The target was a putative bacterial monooxygenase, possibly a single domain of the full protein. Its binding site combined a helical surface with a neighbouring strand whose backbone was open to hydrogen bonding.

Target sequence: MPLTIIADIRAEAGREDLVHAELAKLVAPTRAEAGCLQYDLHRAHEDGRHFFFYETWEDRDLWQAHMAAPHIASYLAATEGAVASFTVTEMERVA

The binder was a nanobody of 123 residues, with this starting sequence: EVQLVESGGGVVQPGGSLRLSCAASGFPETNSPGYWYRQAAGIERELIAAIASSGRTKYVDSVKGRFTISRDNSENTMYLQMNSLRAEDTGLYYCARWDESRDGSRIDMKLIWGQGTLVTVSS

The predicted pose of the binder on its target:
Amino acid sequence: MPLTIIADIRAEAGREDLVHAELAKLVAPTRAEAGCLQYDLHRAHEDGRHFFFYETWEDRDLWQAHMAAPHIASYLAATEGAVASFTVTEMERVA
Amino acid sequence: EVQLVESGGGVVQPGGSLRLSCAASGFPETNSPGYWYRQAAGIERELIAAIASSGRTKYVDSVKGRFTISRDNSENTMYLQMNSLRAEDTGLYYCARWDESRDGSRIDMKLIWGQGTLVTVSS
């Protein structure tokens, strides 16, 4: 029933500190959203431009509302041109 | 190749109504979540209404009860019905949708914006 989201964010070269700072601003507001069960930001050891969120949401509608939240819009504006790729994998926990 | 085009903006008196349209082309799904934003002069673009793929809607407090977001999946078009308009509703209105490109289990995500349609509420 709960939705698992893996969000893979890769910063453009030289923009990783900006992207890190702006991604970090998402954590507290997102954890306060209705339906957010888990929202954890990670940075890869071997590639400082590579970030992951591990997310768990009560359902897909609440995750879709998150994707339009004011803090997401602010993040996208602040990081315009700084994010090389943003990909998502939707999953369900099976164990 | 994906595109969003807003229409329906104009000049209206306080208390009046407008219906905005957001026509989508090139998107693979017709029931994707959609969003309306507005931008008044000197203010950052703000979300005002959202519709989920399920049809569930959300609104910011300043438009609740006055604005209704909806969509017609057969025409790949999203709407914003705006009633009881006020001077503070003046601004440029944008629709937005995430463009989702699948590569196996991964979904490349890009937020797509329309060009905006101007709404002016004035006596």

All structures and outcomes were computed rather than measured, so every binding effect is a prediction. Residues are numbered sequentially along each chain, without an antibody scheme.

At the start, the binder's CDR1 and CDR2 loops lay against the helical surface around target D61, Q64 and A68. CDR3 reached target M67 and L76 and ran along the strand from F86 to E90. Each step mutated the best binder so far, called the parent, and was compared with it.

## Step 1: W98F

The CDR3 mutation W98F was predicted to bind more weakly. Tryptophan had packed against target M67, L76 and F86 and donated a hydrogen bond to the M67 backbone. Phenylalanine, smaller and without a donor, kept only the M67 packing, which suggested that it filled this hydrophobic patch less well.

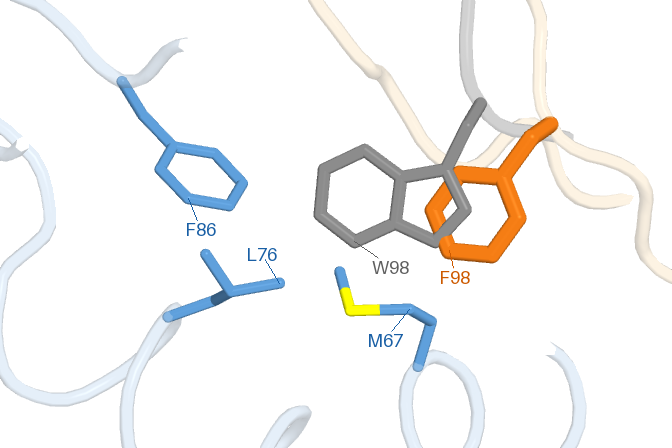
W98F beside target M67, L76 and F86, with the old side chain gray, the new one orange and target residues blue. Throughout, dashed lines are the polar contacts of just the one model drawn; the discussion ignores those that don't recur across predictions.

## Step 2: W98V

W98V gave a far poorer predicted binder, which could not be placed reliably on the target. Valine was probably too short to reach across the patch that tryptophan had covered.

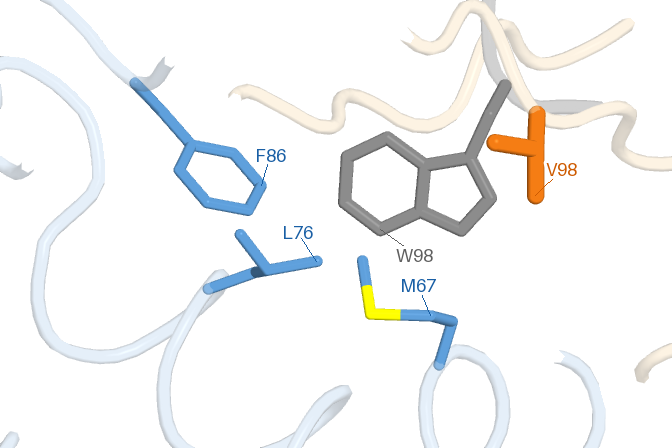
W98V laid onto the parent's pose, with target M67, L76 and F86.

## Step 3: Y35T

Y35T, in CDR1, left predicted binding about the same. Threonine still touched target A68 but lost tyrosine's hydrogen bond to the Q64 backbone. New packing elsewhere, of binder Y37 against target A73 and binder A52 against target Q64, may have compensated.

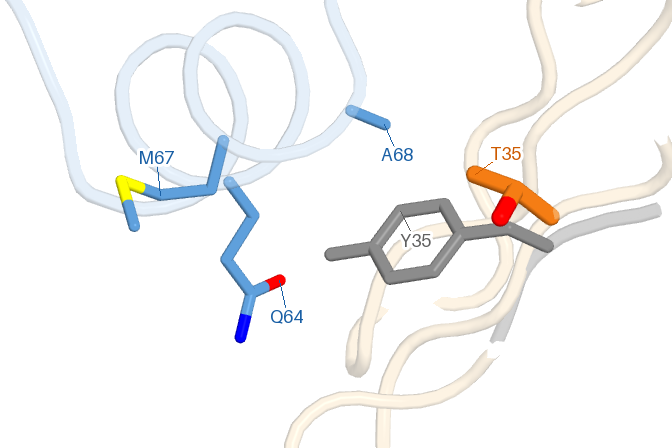
Y35T near target Q64, M67 and A68.

## Step 4: Y35L/M109I

Y35L/M109I was predicted to bind much more weakly, and no dependable complex emerged. Leucine lacked the hydroxyl of Y35. In CDR3, M109 had paired with the target F86 backbone and rested against F86 and V88, where branched isoleucine might have fitted less easily than flexible methionine. Neither mutation could be blamed alone.

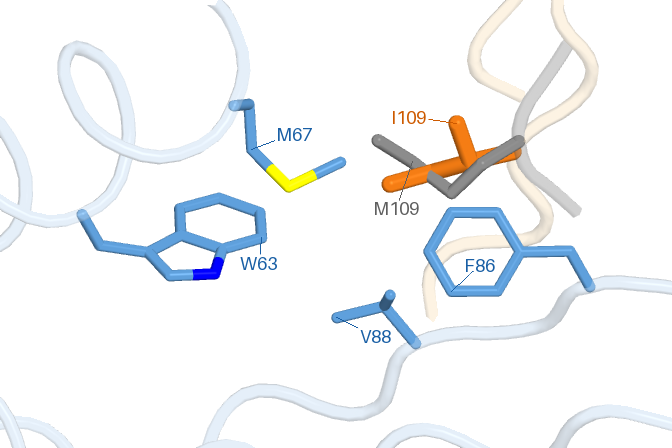
M109I with target W63, M67, F86 and V88.

## Step 5: K58Y/W98Y

The pair K58Y/W98Y made little difference to predicted binding. In CDR2, K58 had only grazed target A65, whereas tyrosine lay against P70. Binder Y98, like phenylalanine earlier, retained only the packing with target M67. A gain at one position may have offset a loss at the other.

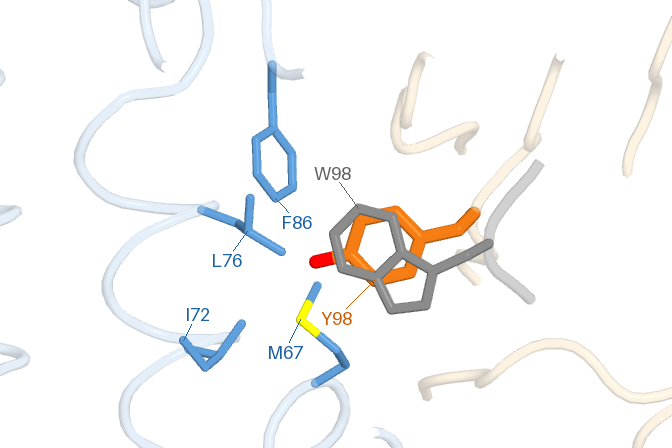
W98Y among target M67, I72, L76 and F86.

## Step 6: S53N

S53N, in CDR2, was a comparable predicted binder. Asparagine maintained hydrogen bonding to target Q64, but the pose shifted. Binder Y35 gained contacts with target M67, A73 and L76, while binder P33, L47 and S54 lost contacts, in an apparently even exchange. The starting design remained the parent.

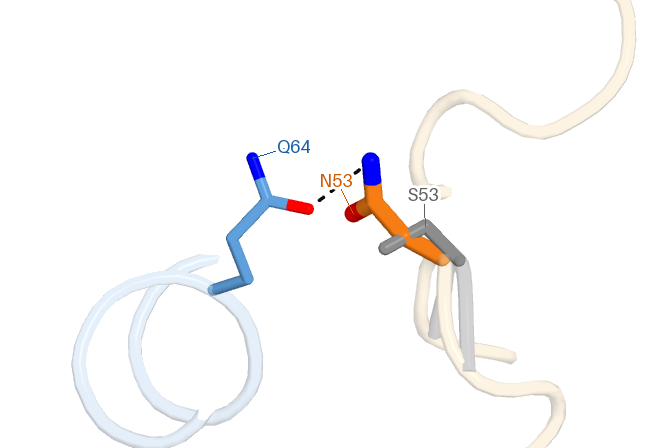
S53N beside target Q64, with the parent laid onto the new pose.

## Step 7: S54G

S54G, also in CDR2, was predicted to bind more tightly and became the parent. Serine's hydrogen bond to target D61 disappeared, and glycine scarcely reached Q64.

The benefit probably came from the way the binder resettled. Its Y35 now hydrogen bonded to the target M67 backbone and packed against L76, and its framework residue Y37 met target A73. In return, binder Y35 and L47 left target A68, and binder P33 left target Q64. Giving up a hydrogen bond can pay if the surrounding surface then fits better.

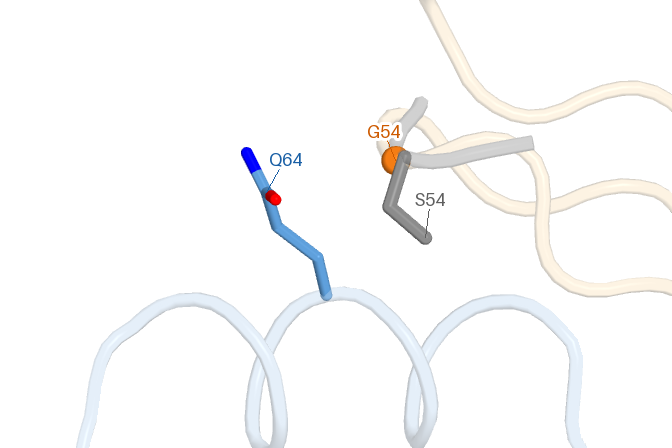
S54G near target Q64, with the previous parent laid onto the new pose.

## Step 8: Y35F

Predicted binding held steady with Y35F. Removing the hydroxyl removed the bond to target M67, but the ring still covered A73 and L76 and also reached A68. Binder W98 picked up a hydrogen bond to the target M67 backbone, which may have made the hydroxyl dispensable.

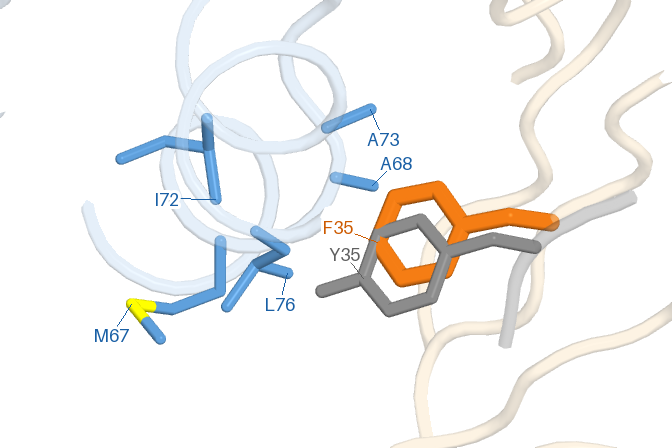
Y35F among target M67, A68, I72, A73 and L76.

## Step 9: I107F

I107F, in CDR3, was predicted to bind about as well as the parent. The backbone hydrogen bond to target V88 persisted, and the ring added packing against W63, V88 and E90. Backbone pairing seemed to matter more here than extra side-chain contact.

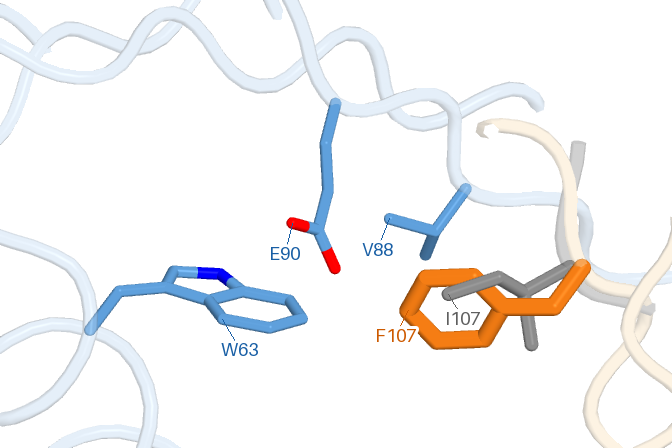
I107F beside target W63, V88 and E90.

## Step 10: K58Y

On its own, K58Y produced a better predicted binder and was carried forward. Lysine had rested against target A68 in this parent, whereas tyrosine met P70. Aromatic rings pack well against proline, a likely source of the gain. The result also supported the idea of opposing effects in step 5.

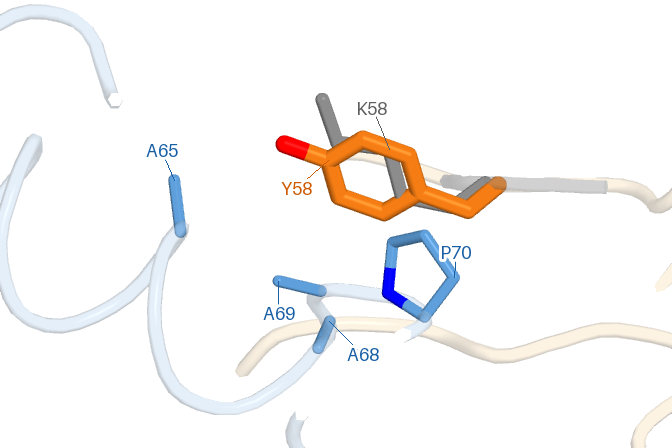
K58Y with target A65, A68, A69 and P70.

## Step 11: A52W

A52W, in CDR2, was predicted to bind far more weakly. Alanine had lightly touched target Q64, A65 and A68. Tryptophan packed against Q64 and A68, but neighbouring binder S53 lost its packing with target Q64. The large ring probably crowded a place where the loop ran close to the helix.

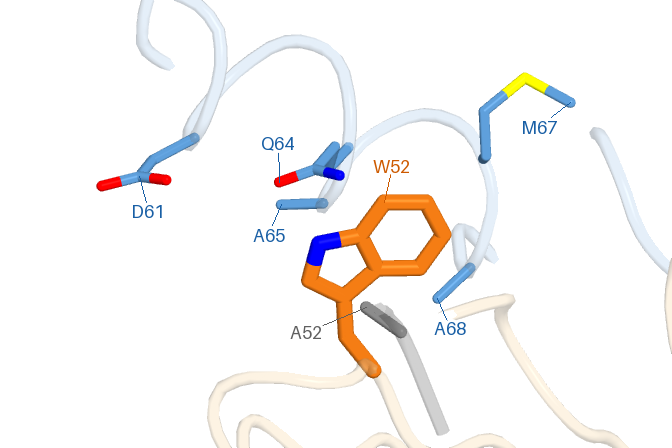
A52W near target D61, Q64, A65, M67 and A68.

## Step 12: P28T/L111A

P28T/L111A was predicted to bind more tightly, and both mutations joined the parent. Position 28, in CDR1, had no lasting target contact before or after. In CDR3, alanine kept leucine's contact with target L76, which binder framework residue W113 now also reached. The smaller side chain may have made room for tryptophan, although an indirect contribution from P28T could not be excluded.

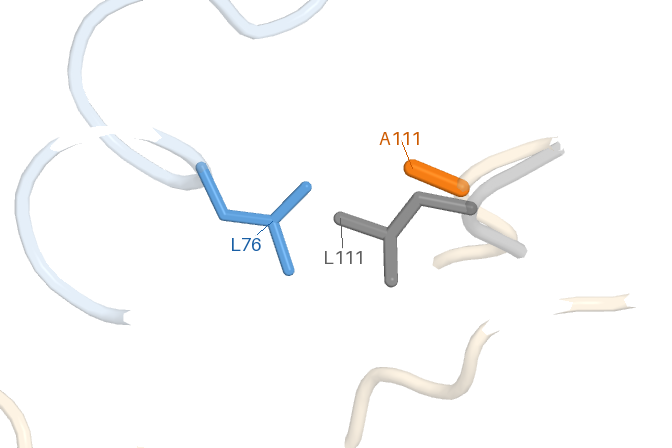
L111A beside target L76.

## Step 13: I51V/Y58R

The CDR2 pair I51V/Y58R left predicted binding essentially unchanged. Position 51 only brushed target A68 with either side chain. Arginine exchanged tyrosine's contact with target P70 for packing against A68, and a new salt bridge between binder R56 and target D61 may have balanced the loss.

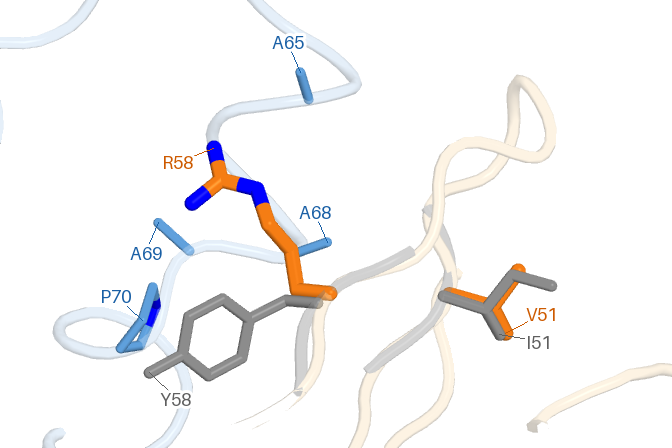
I51V/Y58R with target A65, A68, A69 and P70.

## Step 14: G54H

G54H gave a similar predicted binder. Histidine hydrogen bonded to the target D61 backbone and packed against D61, Q64 and A65, without a net benefit. Its tolerance suggested that small size alone had not explained glycine's advantage over serine.

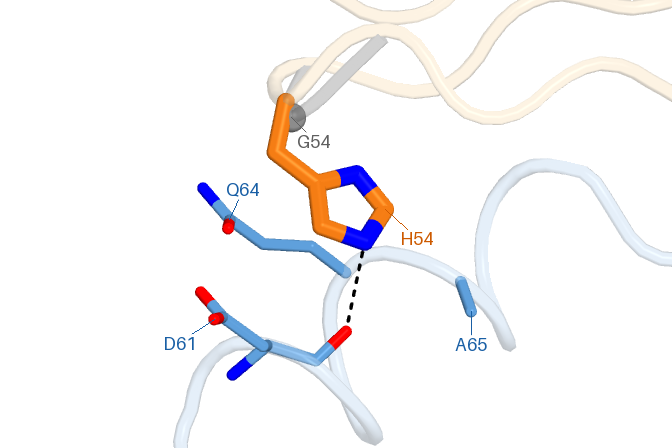
G54H beside target D61, Q64 and A65.

## Step 15: E100I

E100I, in CDR3, had little effect on predicted binding. Neither side chain engaged the target consistently, and new packing between binder I107 and target V88 brought no clear advantage.

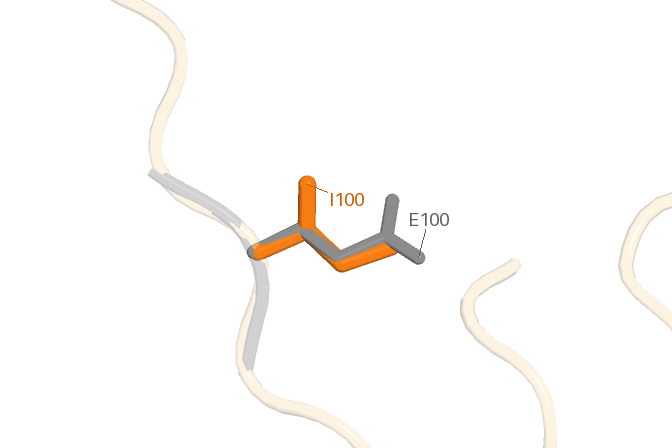
E100I, with no target residue close enough to draw.

## Step 16: Y58W/S105Y

Y58W/S105Y was a poorer predicted binder. Tryptophan preserved the contact with target P70. In CDR3, however, S105 had formed a backbone hydrogen bond with target E90, and tyrosine merely skimmed the strand. Lost pairing was the likelier cause, though the mutations were not tested separately.

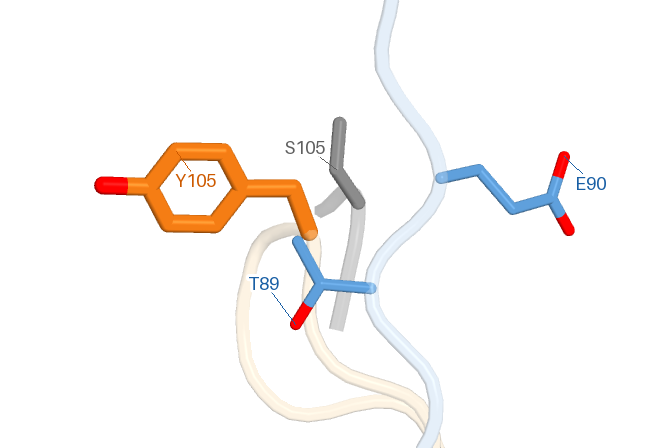
S105Y near target T89 and E90.

## Step 17: D108N

With D108N, in CDR3, predicted binding stayed about level. Aspartate's hydrogen bond to target T87 gave way to simple packing. Binder R56 gained a salt bridge with target D61, possibly making up the difference.

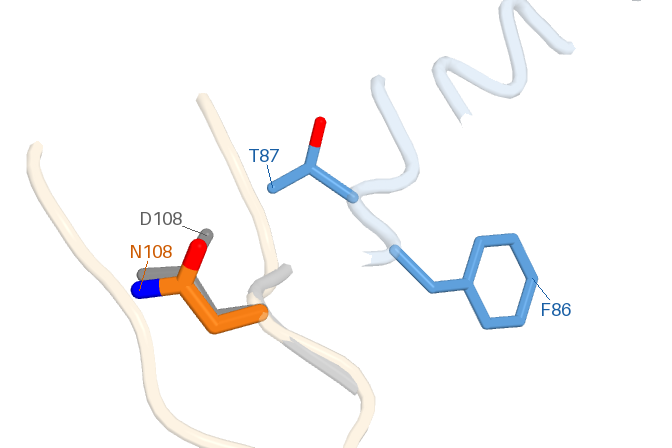
D108N beside target F86 and T87.

## Step 18: Y35E

Y35E was predicted to bind much more weakly. Glutamate lost the hydrogen bond to target M67 and hardly reached A73 or L76. Because phenylalanine, and threonine in the earlier pose, had been tolerated, the likely problem was a negative charge facing a hydrophobic surface, compounded by poor packing.

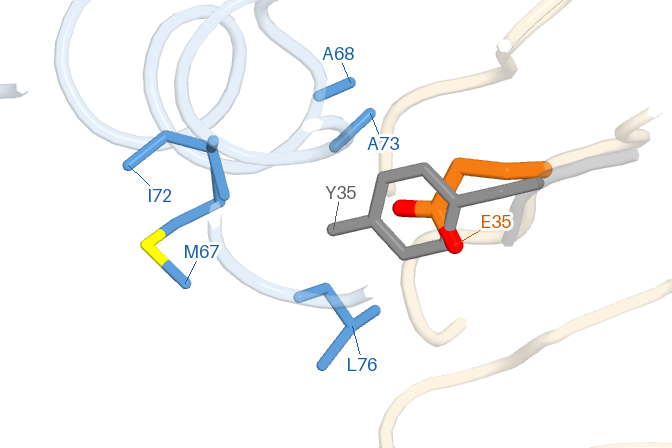
Y35E among target M67, A68, I72, A73 and L76.

## Step 19: R102N/S105Y

The CDR3 pair R102N/S105Y yielded a poorer predicted binder. Asparagine removed a positive charge from beside target R60, but also gave up arginine's salt bridge with E90. Binder Y105 again lacked the backbone bond to target E90. That repeated loss cast suspicion on S105Y without isolating its effect.

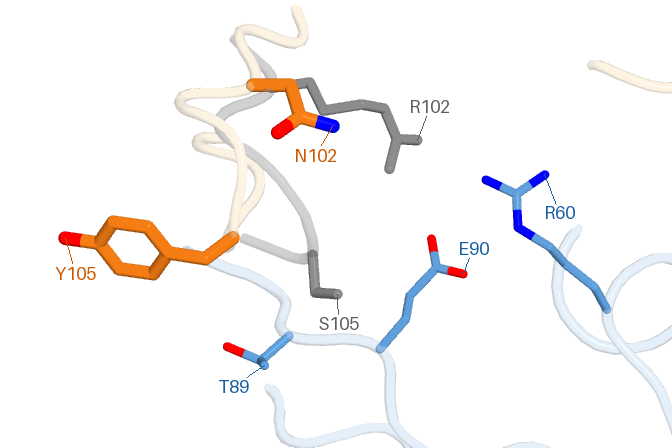
R102N/S105Y with target R60, T89 and E90.

## What the target favored

The best design was the parent established in step 12, carrying P28T/S54G/K58Y/L111A. It was a far better predicted binder than the start, and its interface was modelled with confidence.

Final sequence: EVQLVESGGGVVQPGGSLRLSCAASGFTETNSPGYWYRQAAGIERELIAAIASGGRTYYVDSVKGRFTISRDNSENTMYLQMNSLRAEDTGLYYCARWDESRDGSRIDMKAIWGQGTLVTVSS

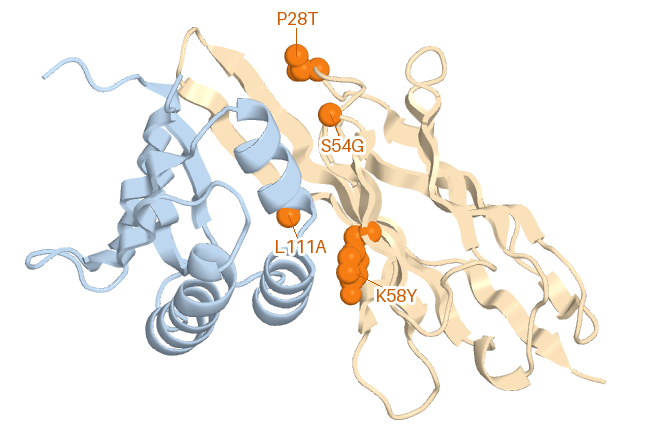
The final complex, with the target pale blue, the binder pale orange and side chains that differ from the start as orange spheres.

On the helical surface, the predictions favored aromatic side chains. Binder W98 spanned target M67, L76 and the strand's F86, binder Y35 covered target A73 and L76, and binder Y58 met target P70. Phenylalanine served about as well at 35, as did arginine at 58 when paired with I51V. The binder framework widened this surface through Y37, L47 and W113, while its R45 formed a salt bridge with target E80.

Along the strand, the favored design paired the backbones of binder S105, I107 and M109 with target E90, V88 and F86, respectively, supported by a salt bridge from binder R102 to target E90. Elsewhere in the binder, the predictions favored alanine at 52, glycine or histidine at 54, and alanine at 111 together with threonine at 28.

They argued against shrinking W98, adding bulk at 52 or placing a negative charge at 35, and against Y35L/M109I and the combinations containing S105Y. Added contacts alone, as at binder positions 52 and 107, did not ensure tighter predicted binding.